# Side-chain swaps in a minibinder against Nickel-responsive regulator 1

The target is Nickel-responsive regulator 1.

Target sequence: MTIVSVSIPEEMVDEMDTIQKSMGFSGRSELIRAALRGLIADNREKNGISGEVNALIVATHDQSNEEAVTRLKHSFEDIVKTHLHNKLSRRSCAELFLVQGDGSKITSMASAFQKDEGMRSVKLVIV

Starting binder sequence: SERRSLIAAIVAARELLQVMREYLQMAEREQAEEPSEEVEEEIRGLRALIRQYRRALAASRRQLRALQ

Co-folded model of the target and the binder:
């Protein structure tokens, strides 16, 4: 992992933190990586090179919320490469989605899971 | 690519293990406070899953090193 230092206006940092929380990123670094991967993908497409973002979405939820998970998965089926379901307890499940595709669609999926009332936690990890 | 797939598998295993360890810790606290057969079975299940994913993680790391 390489560390890069940048100077960012304070008002822009405030906007970044708002976006980071609303879209379910684990922190500033994950947001920045997602944005850069999106720009890299756009540049590759413009130059005739297909670039895609790879990410993991990890969601925990109550067992009673499985229908919502199924509906949300189907809404984003075009980017889902792998789906693993694990029962954690009598009442709790963990879902892992390996997703590949357009960065904005990936963040939309994470946001849709985050907004669902039956999700206990949602984490997006760019890979 | 095989390298990208292995990296994704490694990251996936790490994230799932983190969640499983958190739930195991919660289940162990519950068992200590109010023992039950249901919670004991959950603890055994989580420990088995953790072992499974730890083995998968180790295997993926070995495969990735072999590509370097």
């Amino acid at each position: 992992m390489t560390i890069v230092s940048v100077s960012i206006p304070e008002e822009m940092v405030d906007e970044m933190d708002t976006i980071q929380k609303s879209m379910g990123f684990s922190g500033r670094s994950e947001l920045i990586r997602a944005a850069l991967r999106g720009l890299i993908a756009d540049n590759r497409e413009k130059n005739g090179i297909s670039g895609e973002v790879n990410a993991l979405i990890v969601a925990t939820h109550d067992q009673s919320n499985e229908e919502a998970v199924t509906r949300l998965k189907h809404s984003f089926e075009d980017i889902v490469k792998t789906h693993l379901h694990n029962k954690l307890s009598r009442r709790s499940c963990a879902e892992l989605f390996l997703v590949q595709g357009d960065g904005s669609k990936i963040t939309s999926m994470a946001s849709a899971f985050q907004k669902d009332e039956g999700m206990r936690s949602v984490k997006l990890v760019i890979v | 690519s095989e390298r990208r797939s292995l990296i994704a598998a490694i990251v996936a295993a790490r994230e799932l293990l983190q969640v499983m360890r958190e739930y195991l810790q919660m289940a162990e606290r519950e068992q200590a406070e109010e023992p039950s057969e249901e919670v004991e079975e959950e603890i055994r299940g989580l420990r088995a899953l953790i072992r499974q994913y730890r083995r998968a993680l180790a295997a993926s790391r070995r495969q990735l090193r072999a590509l370097q």

All structures and effects of sequence changes described here are computed predictions, not measurements.

## Step 1. E38->L

The predicted affinity class for E38->L is unaltered. E38, on the binder's second helix, rests against target loop residue R90, which the leucine only grazes. This suggests that the glutamate contact contributes little. The starting design remains the current lead.

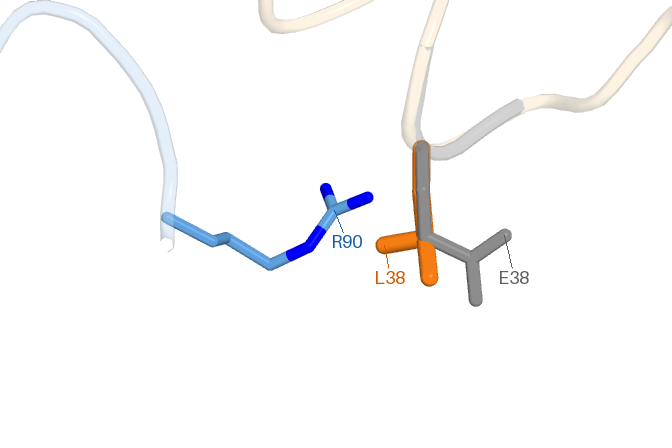
E38->L beside target R90, with the old side chain in gray, the new one in orange and the target in blue. Here and below, any dashes link polar atoms that lie close in one sampled model; a bond that most other predictions lack is treated as absent in the text.

## Step 2. E42->D

Carrying E42->D, the binder is predicted to interact far more strongly with the target than the current lead does. Both acids, on helix 2, pack against target S89 and hydrogen-bond to the R90 backbone, but aspartate gives up the salt bridge to R90. The shorter, less flexible side chain may hold the backbone bond in a better geometry. The swap is carried forward.

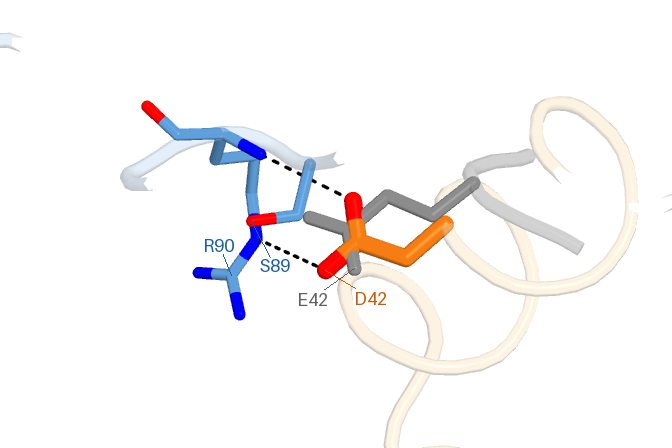
E42->D with target S89 and R90.

## Step 3. L16->W/V19->H/L46->W

In the predictions, L16->W/V19->H/L46->W appears to compromise binding severely. In the current lead, binder L16 and V19 on helix 1 meet target L96 and T60/L88 respectively, while binder L46 on helix 2 also covers L88. The variant cannot be placed reliably. Its rings may crowd the target's strands, although no single swap can be blamed.

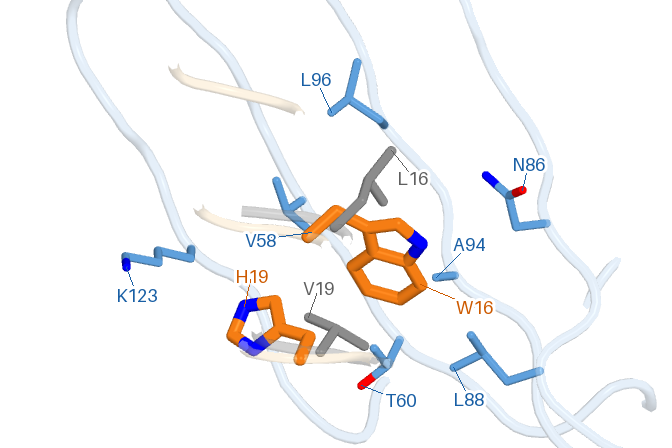
L16->W/V19->H near target T60, L88 and L96.

## Step 4. L16->M/M20->L

L16->M/M20->L is expected to leave the binder neither tighter nor looser than the current lead. On helix 1, M16 retains the contact with target L96 and adds A94, while L20 gives up methionine's packing against target N86 and only brushes L88. The changes may offset each other, or both may be minor. Neither is adopted.

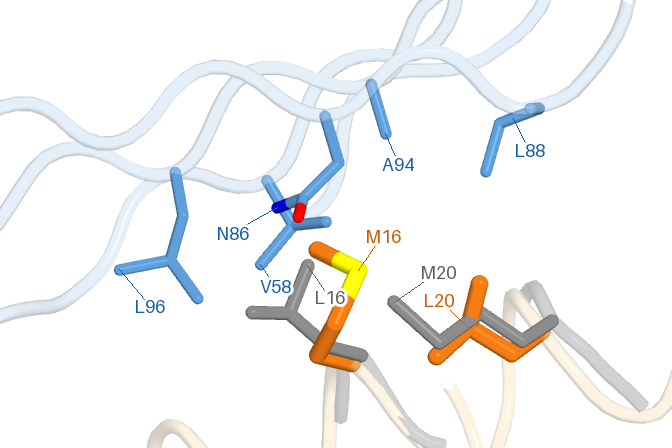
L16->M/M20->L with target N86, L88, A94 and L96.

## Step 5. A12->L/M20->H

In the A12->L/M20->H variant, predicted recognition of the target is far poorer than in the current lead. Beforehand, binder A12 on helix 1 nestles against target L56 and L96, and binder M20 against N86. Afterwards, no dependable binding arrangement emerges. Leucine may be too large for the alanine's space, but the histidine could also be responsible.

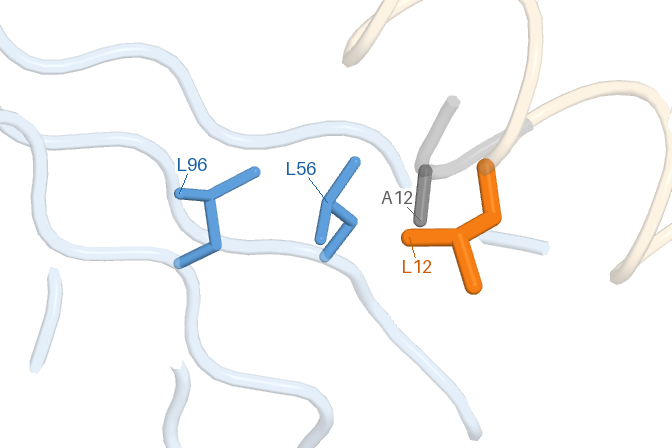
A12->L facing target L56 and L96.

## Step 6. D42->L

With D42->L, modelled binding to the target gets much worse. The aspartate packs against target S89 and bonds to the R90 backbone, whereas the leucine variant has no well-defined position. Leucine is similar in shape, but its side chain cannot accept a hydrogen bond, which points to a need for polarity here.

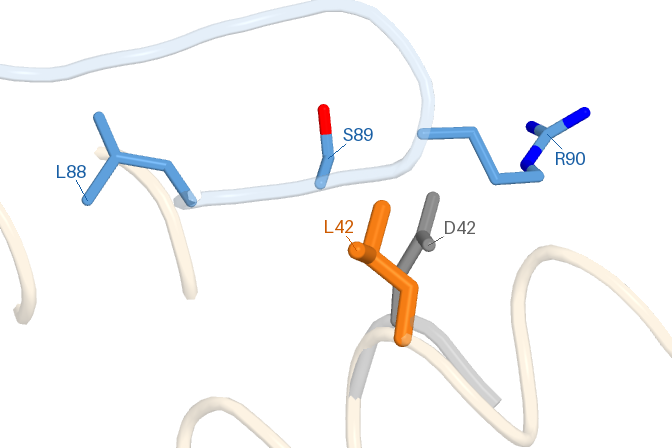
D42->L next to target L88, S89 and R90.

## Step 7. D42->I

The predicted affinity class for D42->I is heavily compromised. The aspartate's hold on target S89 and R90 gives way to an uncertain complex. Isoleucine branches closer to the backbone than leucine yet fares similarly, so the missing polar group is a likelier cause than shape.

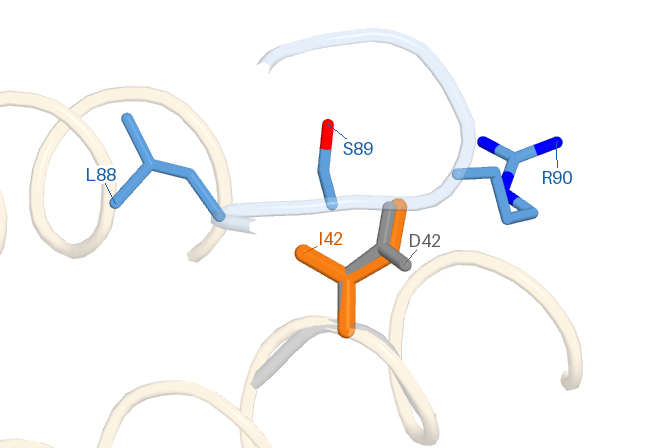
D42->I alongside target L88, S89 and R90.

## Step 8. L16->R/M20->R/D42->G

Carrying L16->R/M20->R/D42->G, the binder forms a far weaker predicted interaction than the current lead. The original residues engage target L96, N86 and the S89–R90 segment respectively; their replacements yield no trustworthy contacts. Arginines would bring charge onto a largely nonpolar surface, and glycine removes the carboxylate while potentially loosening helix 2. These effects cannot be separated.

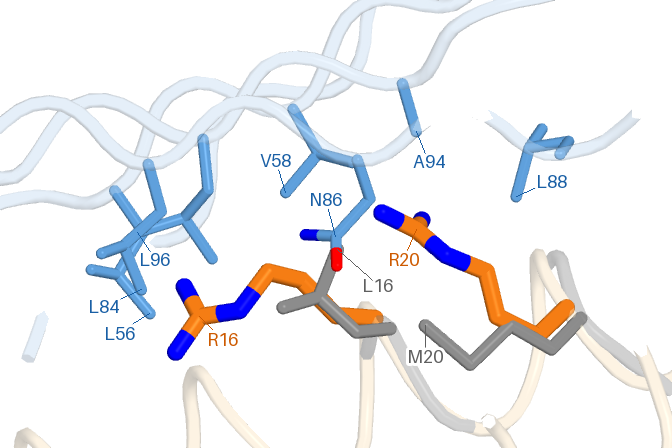
L16->R/M20->R near target V58, N86, L88 and L96.

## Step 9. L16->V/D42->P

As computed, L16->V/D42->P appears to impair binding greatly. The current lead reaches target L96 through L16 and the R90 backbone through D42, but the variant's placement is unresolved. Proline lacks the acid and tends to distort helices, while the shorter valine may fall short of L96. Either could contribute.

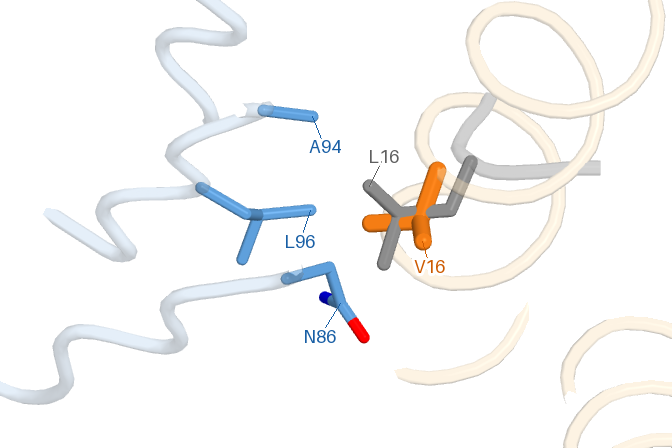
L16->V with target N86, A94 and L96.

## Step 10. A12->E/L16->F/E38->D

A12->E/L16->F/E38->D is predicted to make a much looser binder than the current lead. Binder A12 and L16 share target L96, A12 also meets L56, and binder E38 lies against R90. No credible complex is obtained after the swaps. A charge among the target's leucines is plausibly costly, as is a rigid ring nearby, though neither is tested alone.

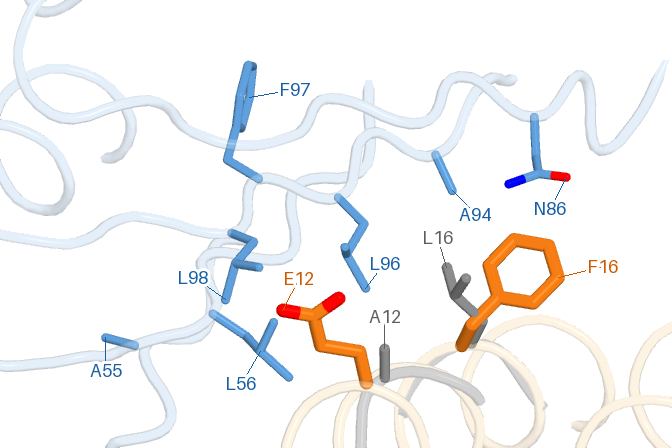
A12->E/L16->F beside target L56, A94, L96 and L98.

## Step 11. D42->H

In the D42->H variant, modelled recognition falls far below that of the current lead. The contacts with target S89 and R90 can no longer be assigned with confidence. Histidine can form hydrogen bonds, so polarity alone seems insufficient, and the site appears to prefer a compact carboxylate. The E42->D design remains the current lead.

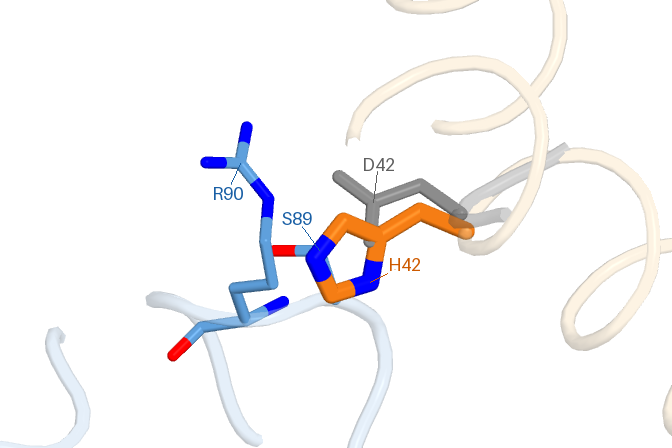
D42->H at target S89 and R90.

## Step 12. A8->V/L16->M

With A8->V/L16->M, predicted binding gets better. Binder A8, early in helix 1, only skims target L56, L98 and V127, whereas valine packs against L98 and V127. Binder M16 keeps target L96 and adds N86. Elsewhere, binder E30 gains a salt bridge to target R91, and binder V19 loses its packing against L88.

Because L16->M belongs to a neutral pair in step 4, fuller hydrophobic packing at position 8 is an attractive explanation, but it is not isolated. Both swaps are carried forward.

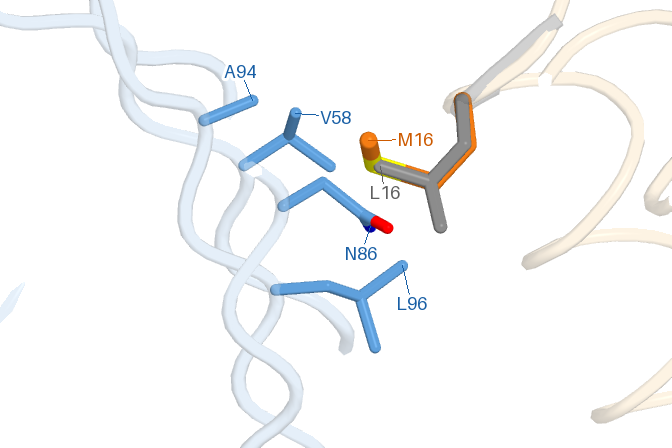
L16->M among target V58, N86, A94 and L96.

## Step 13. Q18->A

The computed affinity class for Q18->A is unchanged. Q18 on helix 1 makes only glancing contact with target K123, and alanine makes no persistent contact. The position seems peripheral, and the current lead retains glutamine.

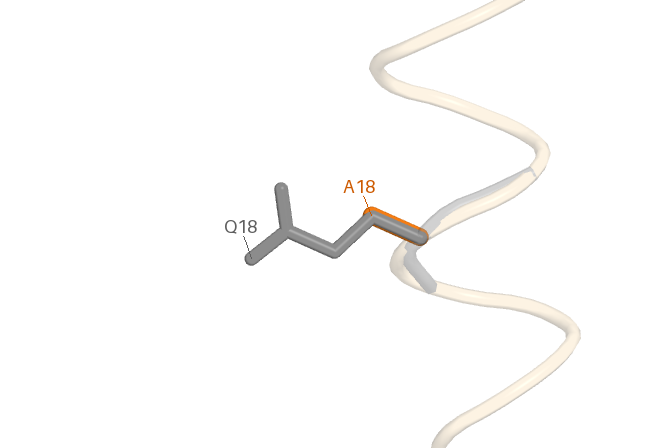
Q18->A, with no target residue near enough to be drawn.

## Step 14. V8->I/A59->S

Carrying V8->I/A59->S, the binder forms a predicted interaction that roughly matches that of the current lead. Isoleucine meets target L98 and V127 just as valine does, so its extra carbon seems to be accommodated. Position 59 on helix 2 has no lasting target contact with either side chain. The pair is not adopted.

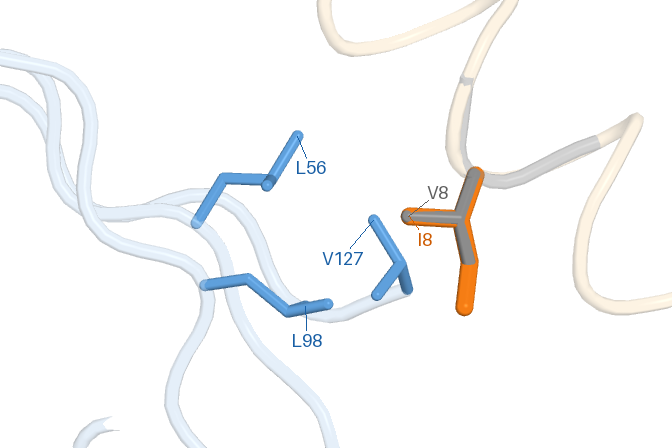
V8->I with target L56, L98 and V127.

## Step 15. V11->K/M20->L/Y53->R

According to the predictions, V11->K/M20->L/Y53->R appears to weaken binding sharply, and the binder sits differently on the target. On helix 1, lysine keeps V11's contact with target V127 but loses L56, while L20 trades packing against target N86 for faint contact with V58 and L96. On helix 2, Y53's packing and hydrogen bond with target N86 are replaced by arginine packing against L84. The new charges may suit these mostly hydrophobic strands poorly, but the shift obscures individual effects.

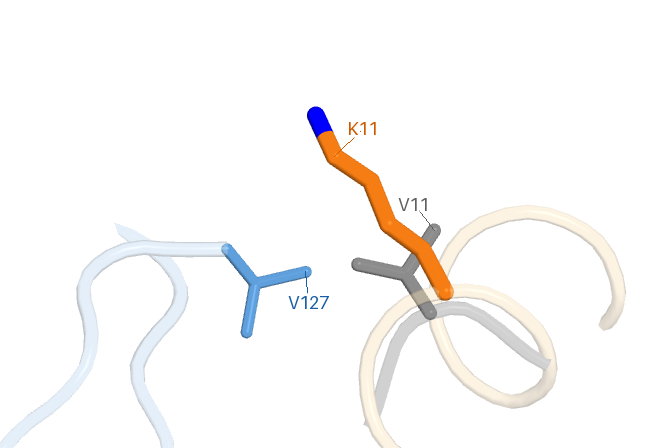
V11->K beside target V127.

## Step 16. E15->Q/M16->F/M20->W

E15->Q/M16->F/M20->W is expected to give a far looser binder than the current lead. Binder E15 on helix 1 lies against target K123 and V125 and forms a salt bridge with the lysine. Binder M16 meets target N86 and L96, and M20 also meets N86. The variant has no reliable docking arrangement. Glutamine cannot preserve the charge pair, and the aromatic rings may crowd each other, so several causes are possible.

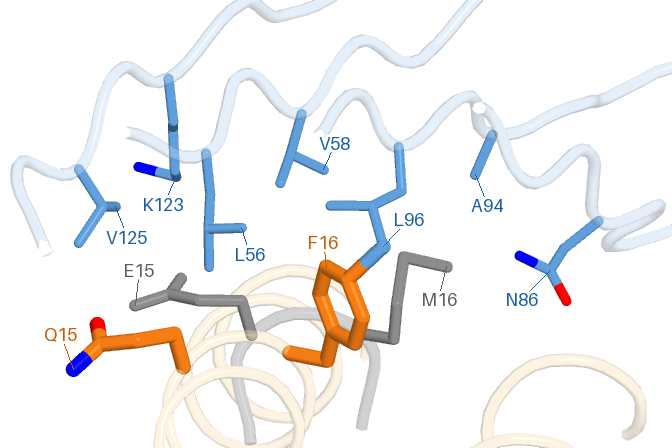
E15->Q/M16->F near target N86, L96, K123 and V125.

## Step 17. V8->L

In the V8->L variant, predicted recognition is poorer than in the current lead. Both side chains pack against target L98 and V127, so the contacts do not explain the decline. Branching next to the backbone, shared by valine and isoleucine, may fill this site better than leucine's more distant fork. Valine stays.

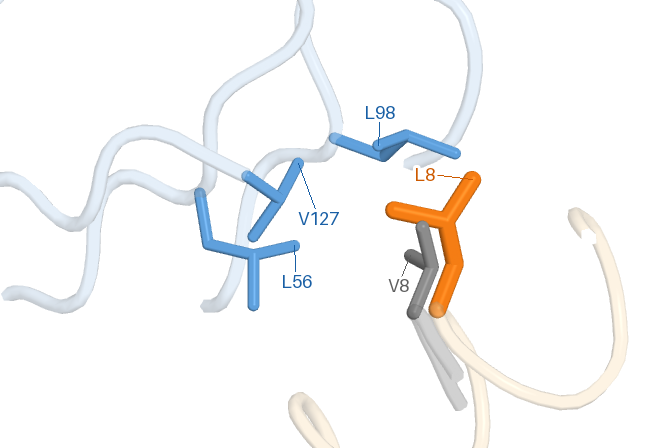
V8->L facing target L56, L98 and V127.

## Step 18. V8->I/Q18->A/M20->F

With V8->I/Q18->A/M20->F, computed binding improves. Binder I8 keeps target L98 and V127, A18 drops a marginal contact with target K123, and F20 spans target N86 and L88 where methionine packs only against N86. Binder V19 regains target L88 and binder L49 picks up N86, while binder M16 and Y23 lose target N86 and T60 respectively.

Q18->A is neutral alone, as is V8->I alongside A59->S. The broad phenylalanine ring is therefore a plausible source of the gain, although a combined effect remains possible. All three swaps are carried forward.

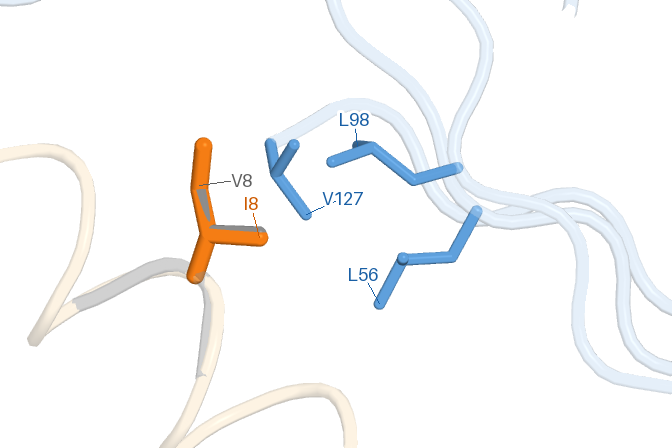
V8->I near target L56, L98 and V127.

## Step 19. Y53->L

The predicted affinity class for Y53->L is severely compromised. Binder Y53 hydrogen-bonds to target N86, and with leucine the complex becomes uncertain. The tyrosine may satisfy a polar side chain that the binder otherwise surrounds with nonpolar groups, though loss of the ring itself could also matter. Y53 is retained.

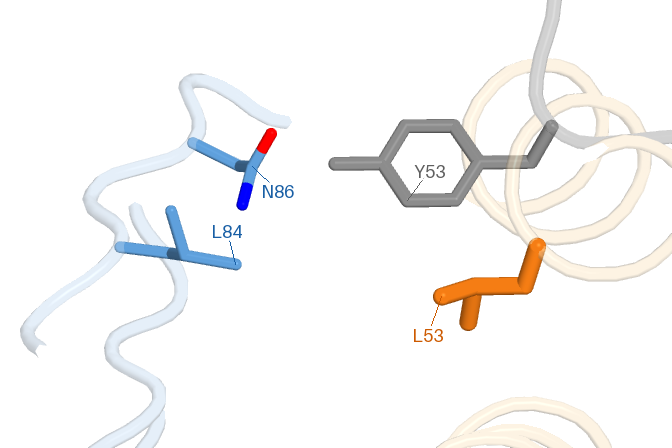
Y53->L with target L84 and N86.

## The final design and what the predictions favor

The best design is that of step 18, which carries A8->I/L16->M/Q18->A/M20->F/E42->D relative to the start. It is predicted to bind far better than the starting design, and its interface is modelled with confidence.

Final binder sequence: SERRSLIIAIVAAREMLAVFREYLQMAEREQAEEPSEEVEEDIRGLRALIRQYRRALAASRRQLRALQ

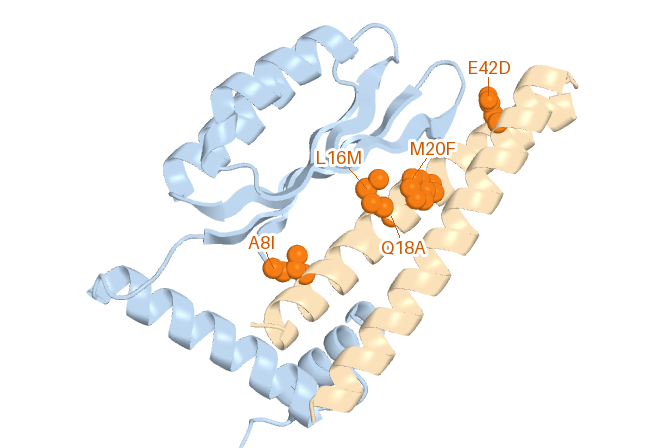
The final complex, with the target in pale blue, the binder in pale orange and side chains that differ from the start as orange spheres.

The predictions favor a closely fitted hydrophobic face against the target's strands. Binder position 8 does best with valine or isoleucine against target L98 and V127, while binder V11 and a small A12 cover target L56. Leucine or methionine at position 16 suits target L96. Phenylalanine at position 20 joins binder V19, Y23 and L46 around target L88, and binder L49 at target N86.

The clearest polar preferences are binder D42, bonded to the target's R90 backbone, and binder Y53, bonded to target N86. Salt bridges from binder E15 to target K123 and from binder E30 to target R91 accompany them, although neither is tested alone. Binder positions 18, 38 and 59 appear tolerant of the swaps tried.

The predictions disfavor leucine at binder positions 8 and 53, and every non-acidic residue tried at 42, where even glutamate is much poorer than aspartate. On the weaker evidence of combined swaps, they also disfavor added charge at 11, 12, 16 or 20, added bulk at 12, and aromatic rings at 16.